# Mutating a nanobody against a periplasmic or secreted lipoprotein

Target, a periplasmic or secreted lipoprotein (possibly one domain of it): MPKLKVLSGVDLIKLFEDFGFSVISQKGSHIKILRLHQGERQVLVFPNHKEIDKGTLKAIYRQATKYIPESELKGQFYYE

Starting nanobody, numbered sequentially along the chain: QVQLQESGGGLVQAGGSLRLSCAASGSDVSRAIMTWYRQAPGKQREWVATMARRGPNDYASSVEGRFTLSRDNAKNTVYLQMNSLKPEDTAVYYCNLITFYGDYWGQGTQVTVSS

Co-folded model of the target and the binder:
């Protein structure tokens, strides 16, 4: 099984910005990011933690694959 | 206060070109999601194109290859270059700015493409 990387909220912002997302709000410990893709508003929400819990990170990955092809996203979250 | 002013609309012959401008005040266009929508008479508003802070620009299939987004950060303005215009491009064009602080709209600019 590929090993999951250790990622922060800041790491996720940088990662998703390369796919066209922008931060649109931060309430408490959570960050909301948005992109418009083919007219569709696509939103992801995640904690702004220095180290995101592994289970939470897997959940973020699964949500993001609804918007970003897994082949493009897997290497950002997992070591090969 | 964030304000958006569209300009550059007008009457043009089919096959012609126009450049629409969306000038912003009270917000930095380089840090926002800028989107163009259009609405023809009797139709629902439709998405045209989006420029995010980063990443590639995105276009509706009906305009891809004919319309191009660009940004002038010094003028705090986003442009929509519209080439090879068709009568079906006739609409009021609205710019929309999504920022960290809110979602803002201009009042629109009319584009009329005659055959």
């Amino acid at each position: 099984m590929p090993k999951l990387k250790v990622l922060s909220g800041v790491d996720l912002i940088k990662l998703f910005e390369d796919f066209g997302f922008s931060v649109i709000s931060q309430k408490g410990s959570h960050i909301k990011i948005l992109r418009l893709h083919q007219g569709e508003r696509q939103v992801l929400v995640f904690p702004n933690h220095k180290e995101i819990d592994k289970g939470t990170l897997k959940a973020i990955y699964r949500q993001a694959t609804k918007y970003i092809p897994e082949s493009e996203l897997k290497g950002q979250f997992y070591y090969e | 206060q964030v304000q958006l002013q569209e300009s550059g609309g007008g009457l043009v012959q089919a096959g012609g070109s126009l450049r629409l401008s969306c000038a912003a005040s009270g917000s930095d266009v380089s840090r926002a999601i800028m989107t163009w929508y259009r609405q023809a008479p009797g139709k629902q508003r439709e998405w045209v194109a989006t420029m995010a802070r980063r990443g590639p620009n995105d276009y509706a299939s009906s305009v891809e290859g004919r319309f191009t987004l660009s940004r002038d950060n010094a003028k705090n303005t986003v442009y929509l270059q519209m080439n090879s215009l068709k009568p079906e491009d006739t609409a009021v064009y609205y710019c929309n700015l999504i920022t960290f602080y809110g979602d803002y709209w201009g009042q629109g600019t009319q584009v009329t493409v005659s055959s």

All structures and binding effects described here were predicted by computer, and none was measured in a laboratory.

## p.Arg54Lys

In the starting design, the first parent, the nanobody's CDR2 residue Arg54 lay against the target's Glu17 and formed salt bridges with Glu17 and Asp18. Changing it to lysine was predicted to be harmless, though no gain, and the parent was kept. Lys54 still touched Glu17 but paired only with Asp18. A long, positive side chain seemed sufficient for this acidic helix.

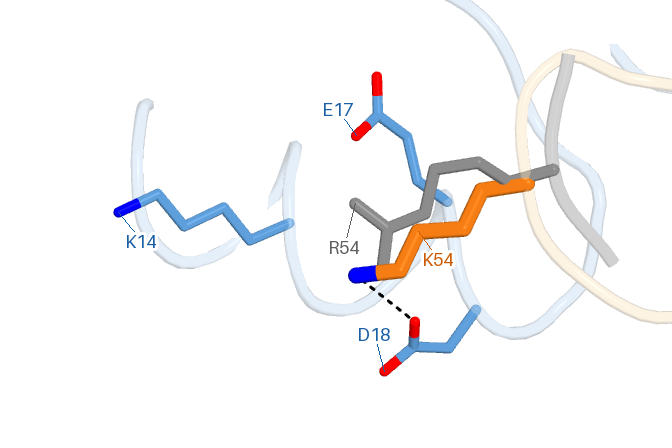
p.Arg54Lys beside target Lys14, Glu17 and Asp18, with the old side chain gray, the new one orange and target residues blue. Only one of the repeated predictions is pictured each time, with dashes for its possible hydrogen bonds; a bond that most other predictions lack is treated as absent in the text.

## p.Asp58Ala

Asp58, also in CDR2, rested against the target's loop residue Gln38 and hydrogen-bonded to both its backbone and side chain. The alanine variant scored far below the parent. It could not be placed reliably on the target. A methyl group cannot form hydrogen bonds, so an important anchor had probably been removed.

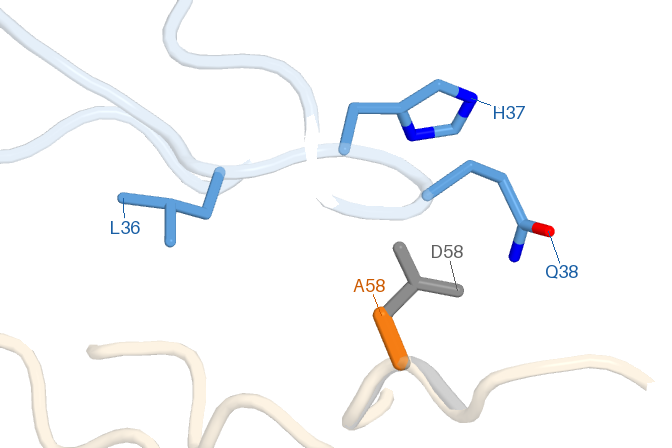
p.Asp58Ala laid onto the parent's pose, near target Leu36, His37 and Gln38.

## p.Arg53Tyr

This mutation put an aromatic ring in place of CDR2's Arg53, which formed a salt bridge with target Glu17. It was predicted to be helpful, and the variant became the parent. Tyr53 leaned against Glu17, while the nanobody's Arg31 gained a salt bridge to that glutamate and its Arg54 a hydrogen bond to the backbone of target Lys14. The ring may have supplied a broad contact surface while leaving charge pairing to nearby arginines.

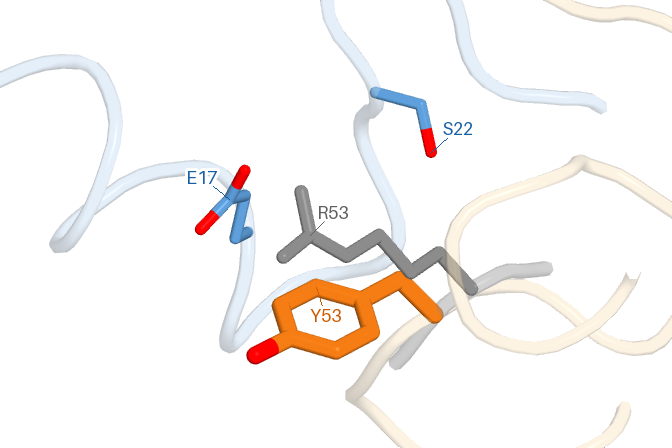
p.Arg53Tyr with target Glu17 and Ser22.

## p.Tyr53Asn

Next, the tyrosine lying against target Glu17 was exchanged for asparagine. The variant scored far below its parent. Asn53 hydrogen-bonded to target Ser22 instead, and the nanobody's newly gained Arg31 and Arg54 bonds disappeared. Asparagine was probably too short to engage Glu17, and its new hydrogen bond did not appear to compensate.

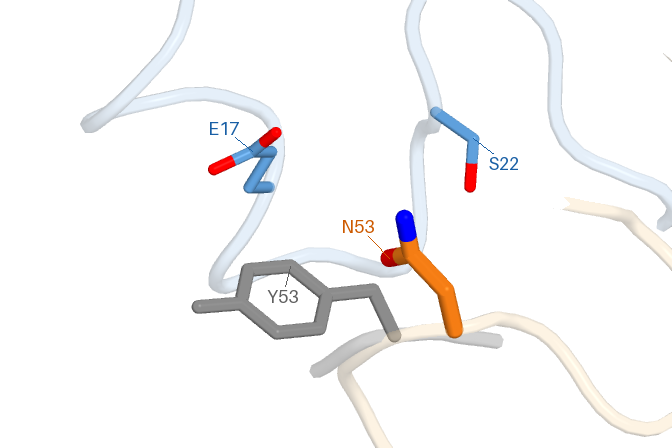
p.Tyr53Asn with target Glu17 and Ser22.

## p.Asp58Glu

The nanobody's Asp58, hydrogen-bonded to target Gln38, was lengthened by one methylene. This was predicted to be harmful. Glu58 kept the bond to the Gln38 backbone, but traded the side-chain bond for contact and a hydrogen bond with target His37. Since the charge was unchanged, aspartate's shorter reach probably fitted this loop better.

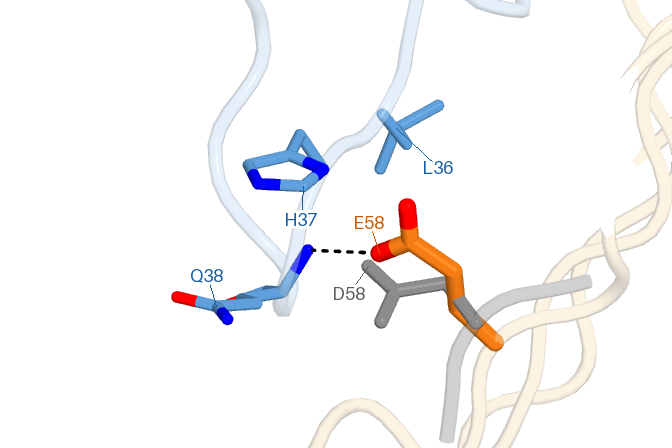
p.Asp58Glu with target Leu36, His37 and Gln38.

## p.Thr99Asp

Thr99 in CDR3 only grazed the target's Ile24. With aspartate there, the variant scored below the parent. Asp99 was just as peripheral, yet the nanobody lost the bonds from Arg31 to target Glu17 and from Arg54 to target Lys14. The local contacts did not explain this, although a charge near hydrophobic Ile24 may have been unwelcome.

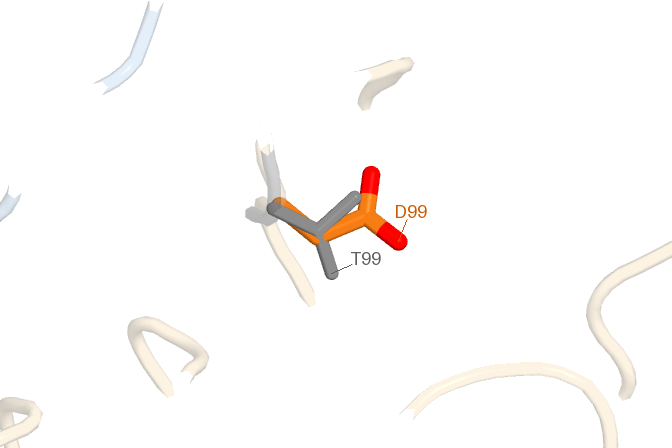
p.Thr99Asp, with no target residue close enough to be drawn.

## p.Ile98Leu

CDR3's Ile98, which sat against Leu34 on a target strand, was swapped for its isomer leucine. The prediction was that this would be very harmful. Leu98 still touched Leu34, but the same Arg31 and Arg54 bonds were lost from the nanobody. The contacts alone hardly accounted for so large a drop. Isoleucine's branching near the backbone may have set a precise fit that leucine could not copy.

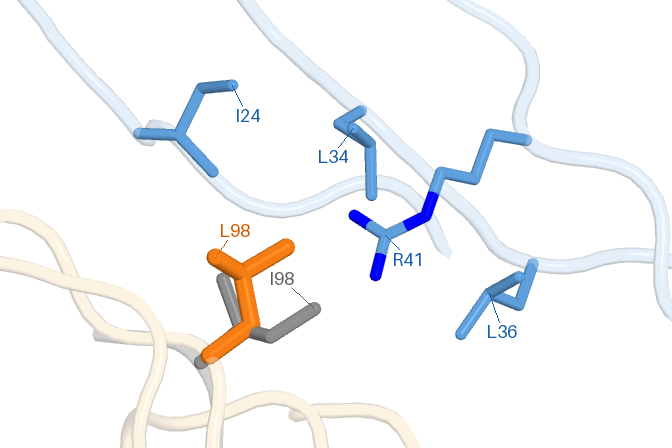
p.Ile98Leu with target Ile24, Leu34, Leu36 and Arg41.

## p.Phe100Met

In the parent, the ring of CDR3's Phe100 covered the target strand from Val23 through Gln26. The methionine variant scored lower. Met100 touched only Ile24, and the nanobody's Arg31 lost its salt bridge to target Glu17. A flexible, unbranched side chain may have settled less firmly on this strand.

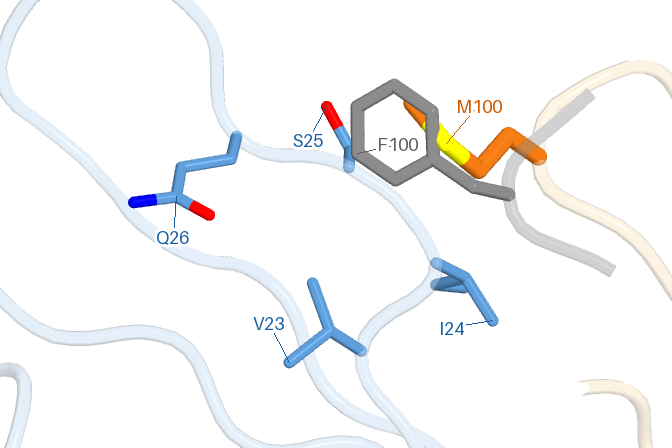
p.Phe100Met along target Val23, Ile24, Ser25 and Gln26.

## p.Arg54Thr

Threonine replaced the nanobody's Arg54, which bridged target Glu17 and Asp18 and bonded to the Lys14 backbone. This variant fell far below the parent's score, and its position on the target was uncertain. Unlike lysine, threonine offers neither length nor positive charge, so it probably left the acidic pair without a partner at this position.

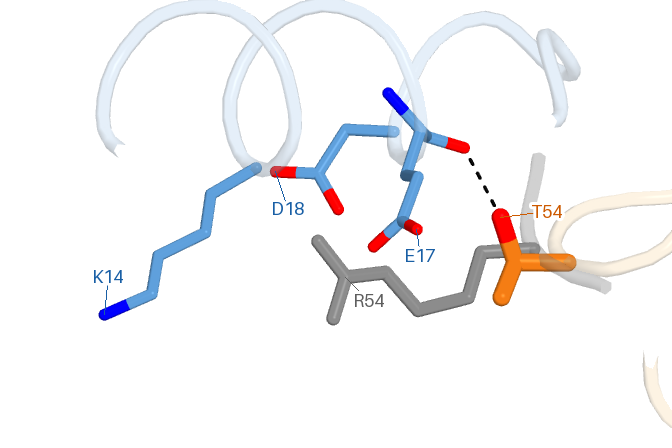
p.Arg54Thr near target Lys14, Glu17 and Asp18.

## p.Ile33Trp, p.Gly55Lys, p.Tyr59Leu and p.Phe100Tyr

This variant altered all three CDRs. Ile33 in CDR1 had touched target Ser22 and Leu34, while Gly55 in CDR2 skirted target Glu17, Asp18 and Gly20. The nanobody's Tyr59 had bonded through its backbone to target Gln38, and its Phe100 lay along the Val23 to Gln26 strand.

Together, the mutations were predicted to be very harmful, and no dependable complex emerged. Tryptophan might have crowded the surface around target Leu34, but no single mutation could be blamed.

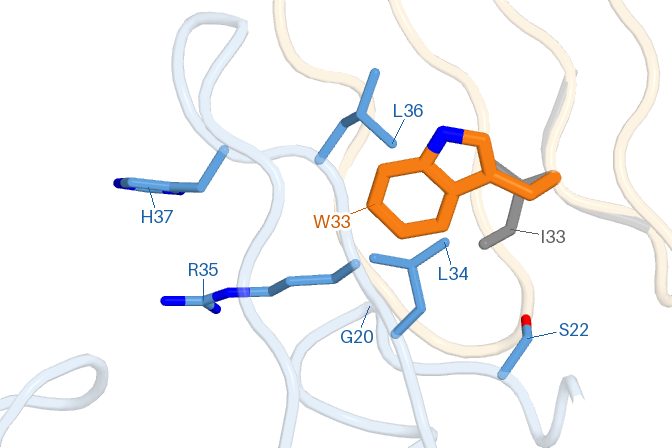
p.Ile33Trp laid onto the parent's pose, near target Ser22, Leu34 and Leu36.

## p.Tyr59Glu

CDR2's Tyr59, whose backbone hydrogen-bonded to target Gln38, was changed to glutamate. The variant scored level with the parent and was not carried forward. Glu59 made the same bond. Because the main chain supplied it, the side chain probably mattered little.

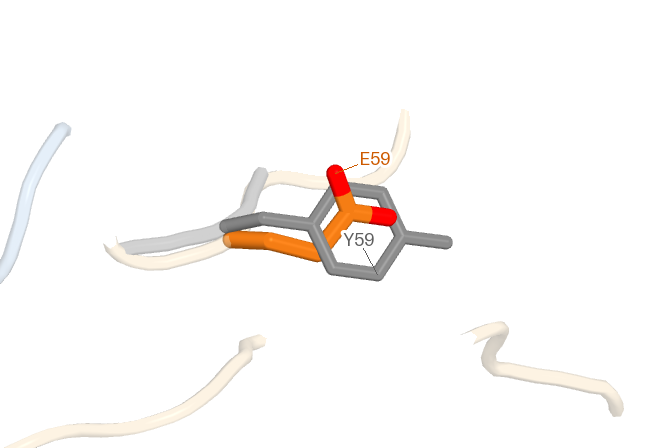
p.Tyr59Glu, with no target residue close enough to be drawn.

## p.Asp103Glu

Asp103 in CDR3 formed a salt bridge with the target's Arg41. Lengthening it to glutamate was predicted to be helpful, and this variant became the parent. Glu103 kept the salt bridge, although the nanobody's Arg54 lost its bond to the backbone of target Lys14. The extra methylene may have let the carboxylate meet Arg41 more comfortably, but the contacts showed no clear gain. The same substitution had scored below the parent at position 58, so even a conservative change depended on its setting.

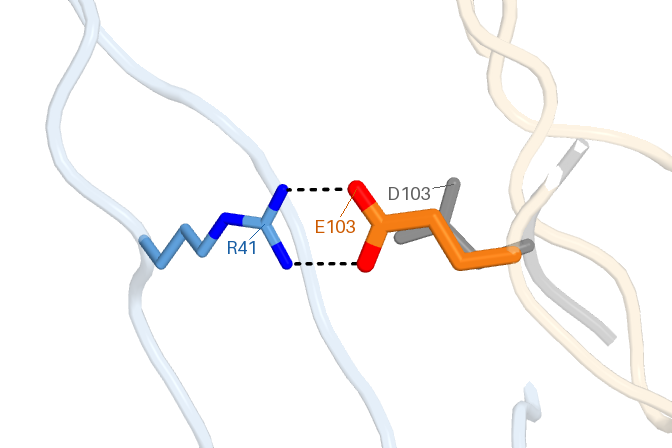
p.Asp103Glu opposite target Arg41.

## p.Asp28Lys, p.Tyr53Lys, p.Thr99Ile and p.Phe100Ile

Of these nanobody residues, Asp28 in CDR1 had no consistent partner on the target, and Tyr53 leaned on target Glu17. In CDR3, Thr99 brushed target Ile24 and Phe100 spanned target Val23 to Gln26. The combined variant scored above the parent and replaced it, carrying all four mutations forward.

Lys53 both lay against Glu17 and formed a salt bridge with it, and the nanobody's Arg54 regained its bond to the backbone of target Lys14. Lys28 stayed clear of the target, Ile99 remained marginal, and Ile100 touched Ile24 and Ser25. The nanobody's unchanged Tyr101 now contacted target Ser25 and made a main-chain hydrogen bond with the Ile24 backbone.

Isoleucine favors an extended backbone, which may have helped CDR3 align with the target strand, while lysine offered Glu17 both contact surface and charge. The gain could be credited only to the whole set.

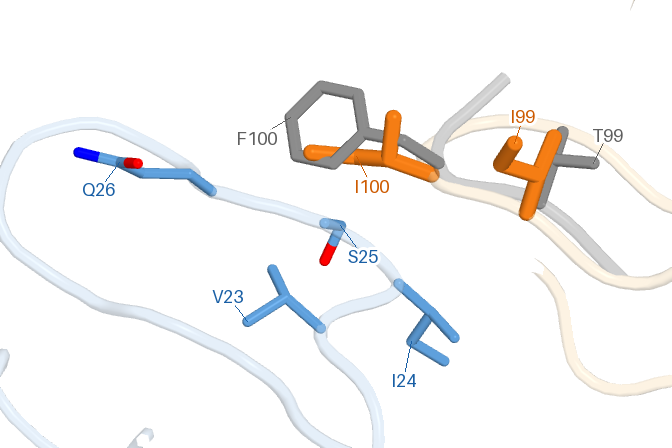
p.Phe100Ile and p.Thr99Ile beside target Val23, Ile24, Ser25 and Gln26.

## p.Arg54His, p.Ile99Leu, p.Tyr101Leu and p.Glu103Arg

In the parent, Arg54 engaged target Lys14, Glu17 and Asp18, and Ile99 lightly touched target Ile24. Tyr101 lay against target Ser25 and bonded to the backbones of Ile24 and Gln26, while Glu103 paired with target Arg41. Changing all four was predicted to be strongly harmful, and the binding mode became uncertain. Histidine is mostly uncharged at neutral pH, and Arg103 would be expected to repel Arg41. Either could have contributed, as could the leucines.

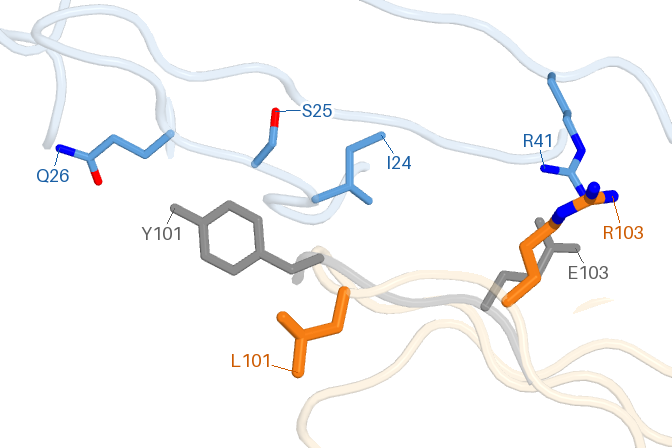
p.Glu103Arg and p.Tyr101Leu laid onto the parent's pose, near target Ile24, Ser25, Gln26 and Arg41.

## p.Gly55Phe

Phenylalanine replaced CDR2's Gly55, which only skimmed target Glu17, Asp18 and Gly20. The resulting variant scored below the parent. Phe55 reached target Phe19 and Gly20, and the nanobody's Tyr101 gained contact with target Lys27. However, the nanobody's Lys53 and Arg54 no longer nestled against Glu17, and Arg54 lost its bond to the Lys14 backbone. The bulky ring probably made its own contacts at the cost of shifting more valuable neighbors.

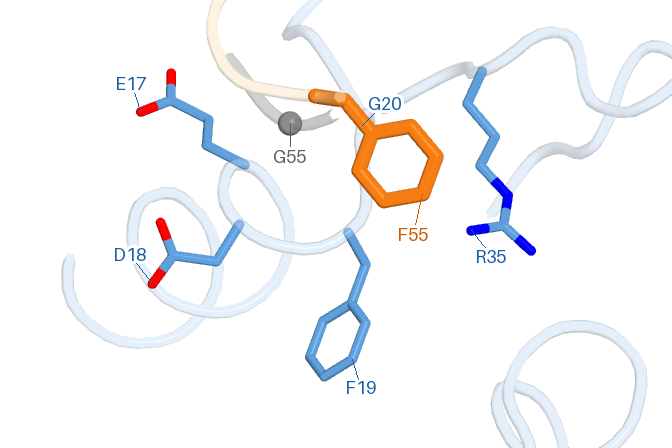
p.Gly55Phe with target Glu17, Asp18, Phe19 and Gly20.

## p.Asp58Ser, p.Ile99Phe, p.Tyr101Leu and p.Glu103Thr

Here the nanobody's Asp58 had been bonded to target Gln38, Ile99 had grazed target Ile24, Tyr101 had followed the Ile24 to Gln26 strand, and Glu103 had paired with target Arg41. The variant scored far below the parent. No trustworthy arrangement of the two proteins was found. Losing the carboxylates at 58 and 103 was a plausible cause, though their effects could not be separated from those at 99 and 101.

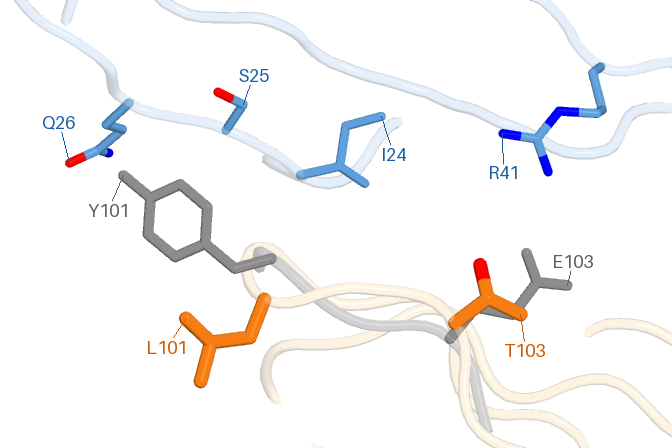
p.Tyr101Leu and p.Glu103Thr near target Ile24, Ser25, Gln26 and Arg41.

## p.Tyr59Arg

The nanobody's Tyr59, linked by its backbone to target Gln38, was this time changed to arginine. The mutation was predicted to be harmless but no improvement, so the parent stayed. Arg59 preserved the hydrogen bond. Tolerance of both charges reinforced the inference that this position worked through its main chain.

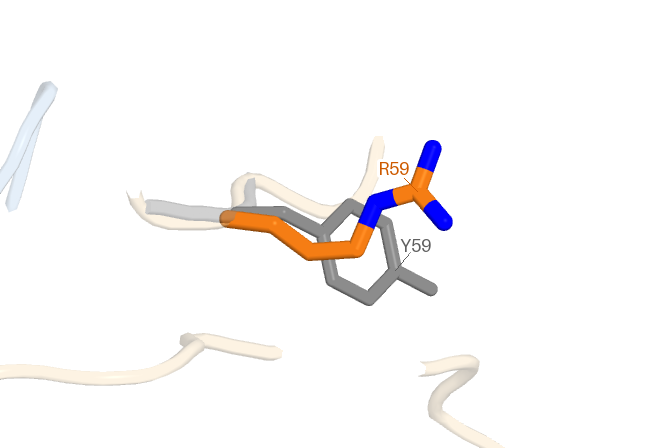
p.Tyr59Arg, with no target residue close enough to be drawn.

## p.Thr35Tyr

Thr35 in CDR1 sat against the target's Leu36. Enlarging it to tyrosine was predicted to be very harmful. The variant could not be positioned with confidence, so its contacts were unknown. A space that suited threonine probably had no room for an aromatic ring.

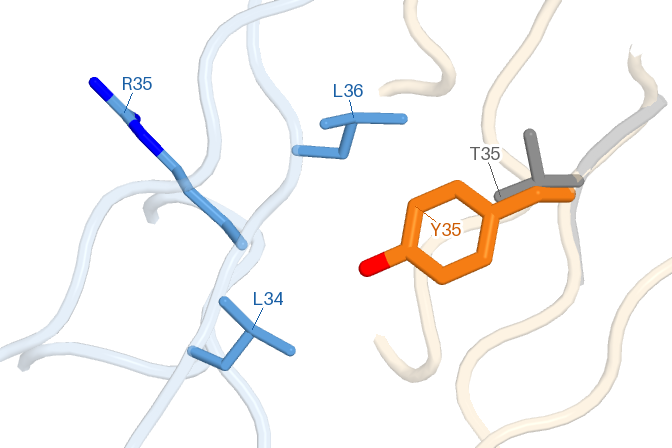
p.Thr35Tyr near target Leu34, Arg35 and Leu36.

## The resulting design and what the target favored

The best design overall scored far above the starting nanobody and had a confidently predicted interface. It differed from the start by p.Asp28Lys, p.Arg53Lys, p.Thr99Ile, p.Phe100Ile and p.Asp103Glu.

Its sequence: QVQLQESGGGLVQAGGSLRLSCAASGSKVSRAIMTWYRQAPGKQREWVATMAKRGPNDYASSVEGRFTLSRDNAKNTVYLQMNSLKPEDTAVYYCNLIIIYGEYWGQGTQVTVSS

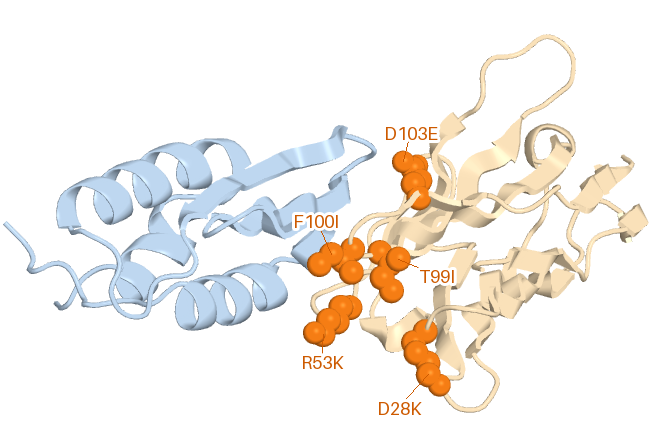
The final complex, with the target pale blue, the nanobody pale orange and side chains that differ from the start shown as orange spheres.

At the target's acidic Glu17 and Asp18, the predictions favored a long, positive side chain at nanobody position 54. Position 53 seemed to need enough reach to lie against Glu17, as tyrosine and lysine did. The target's Gln38 loop was best served by Asp58 and the backbone of residue 59, whose side chain tolerated either charge, with framework Trp47 alongside. Opposite target Arg41, glutamate was preferred to aspartate at 103.

The target's hydrophobic Leu34 and Leu36 were met by the nanobody's compact, branched Ile33, Thr35, Thr50 and Ile98. Along the target's Ile24 to Gln26 strand, the best design used Ile100 and Tyr101 with backbone hydrogen bonding, although neither residue's contribution was isolated.

The predictions argued against short, neutral residues at 53 and 54, aromatic bulk at 35 and 55, aspartate at 99 and methionine at 100. They also disfavored replacing Asp58 or Ile98, even with their closest chemical relatives.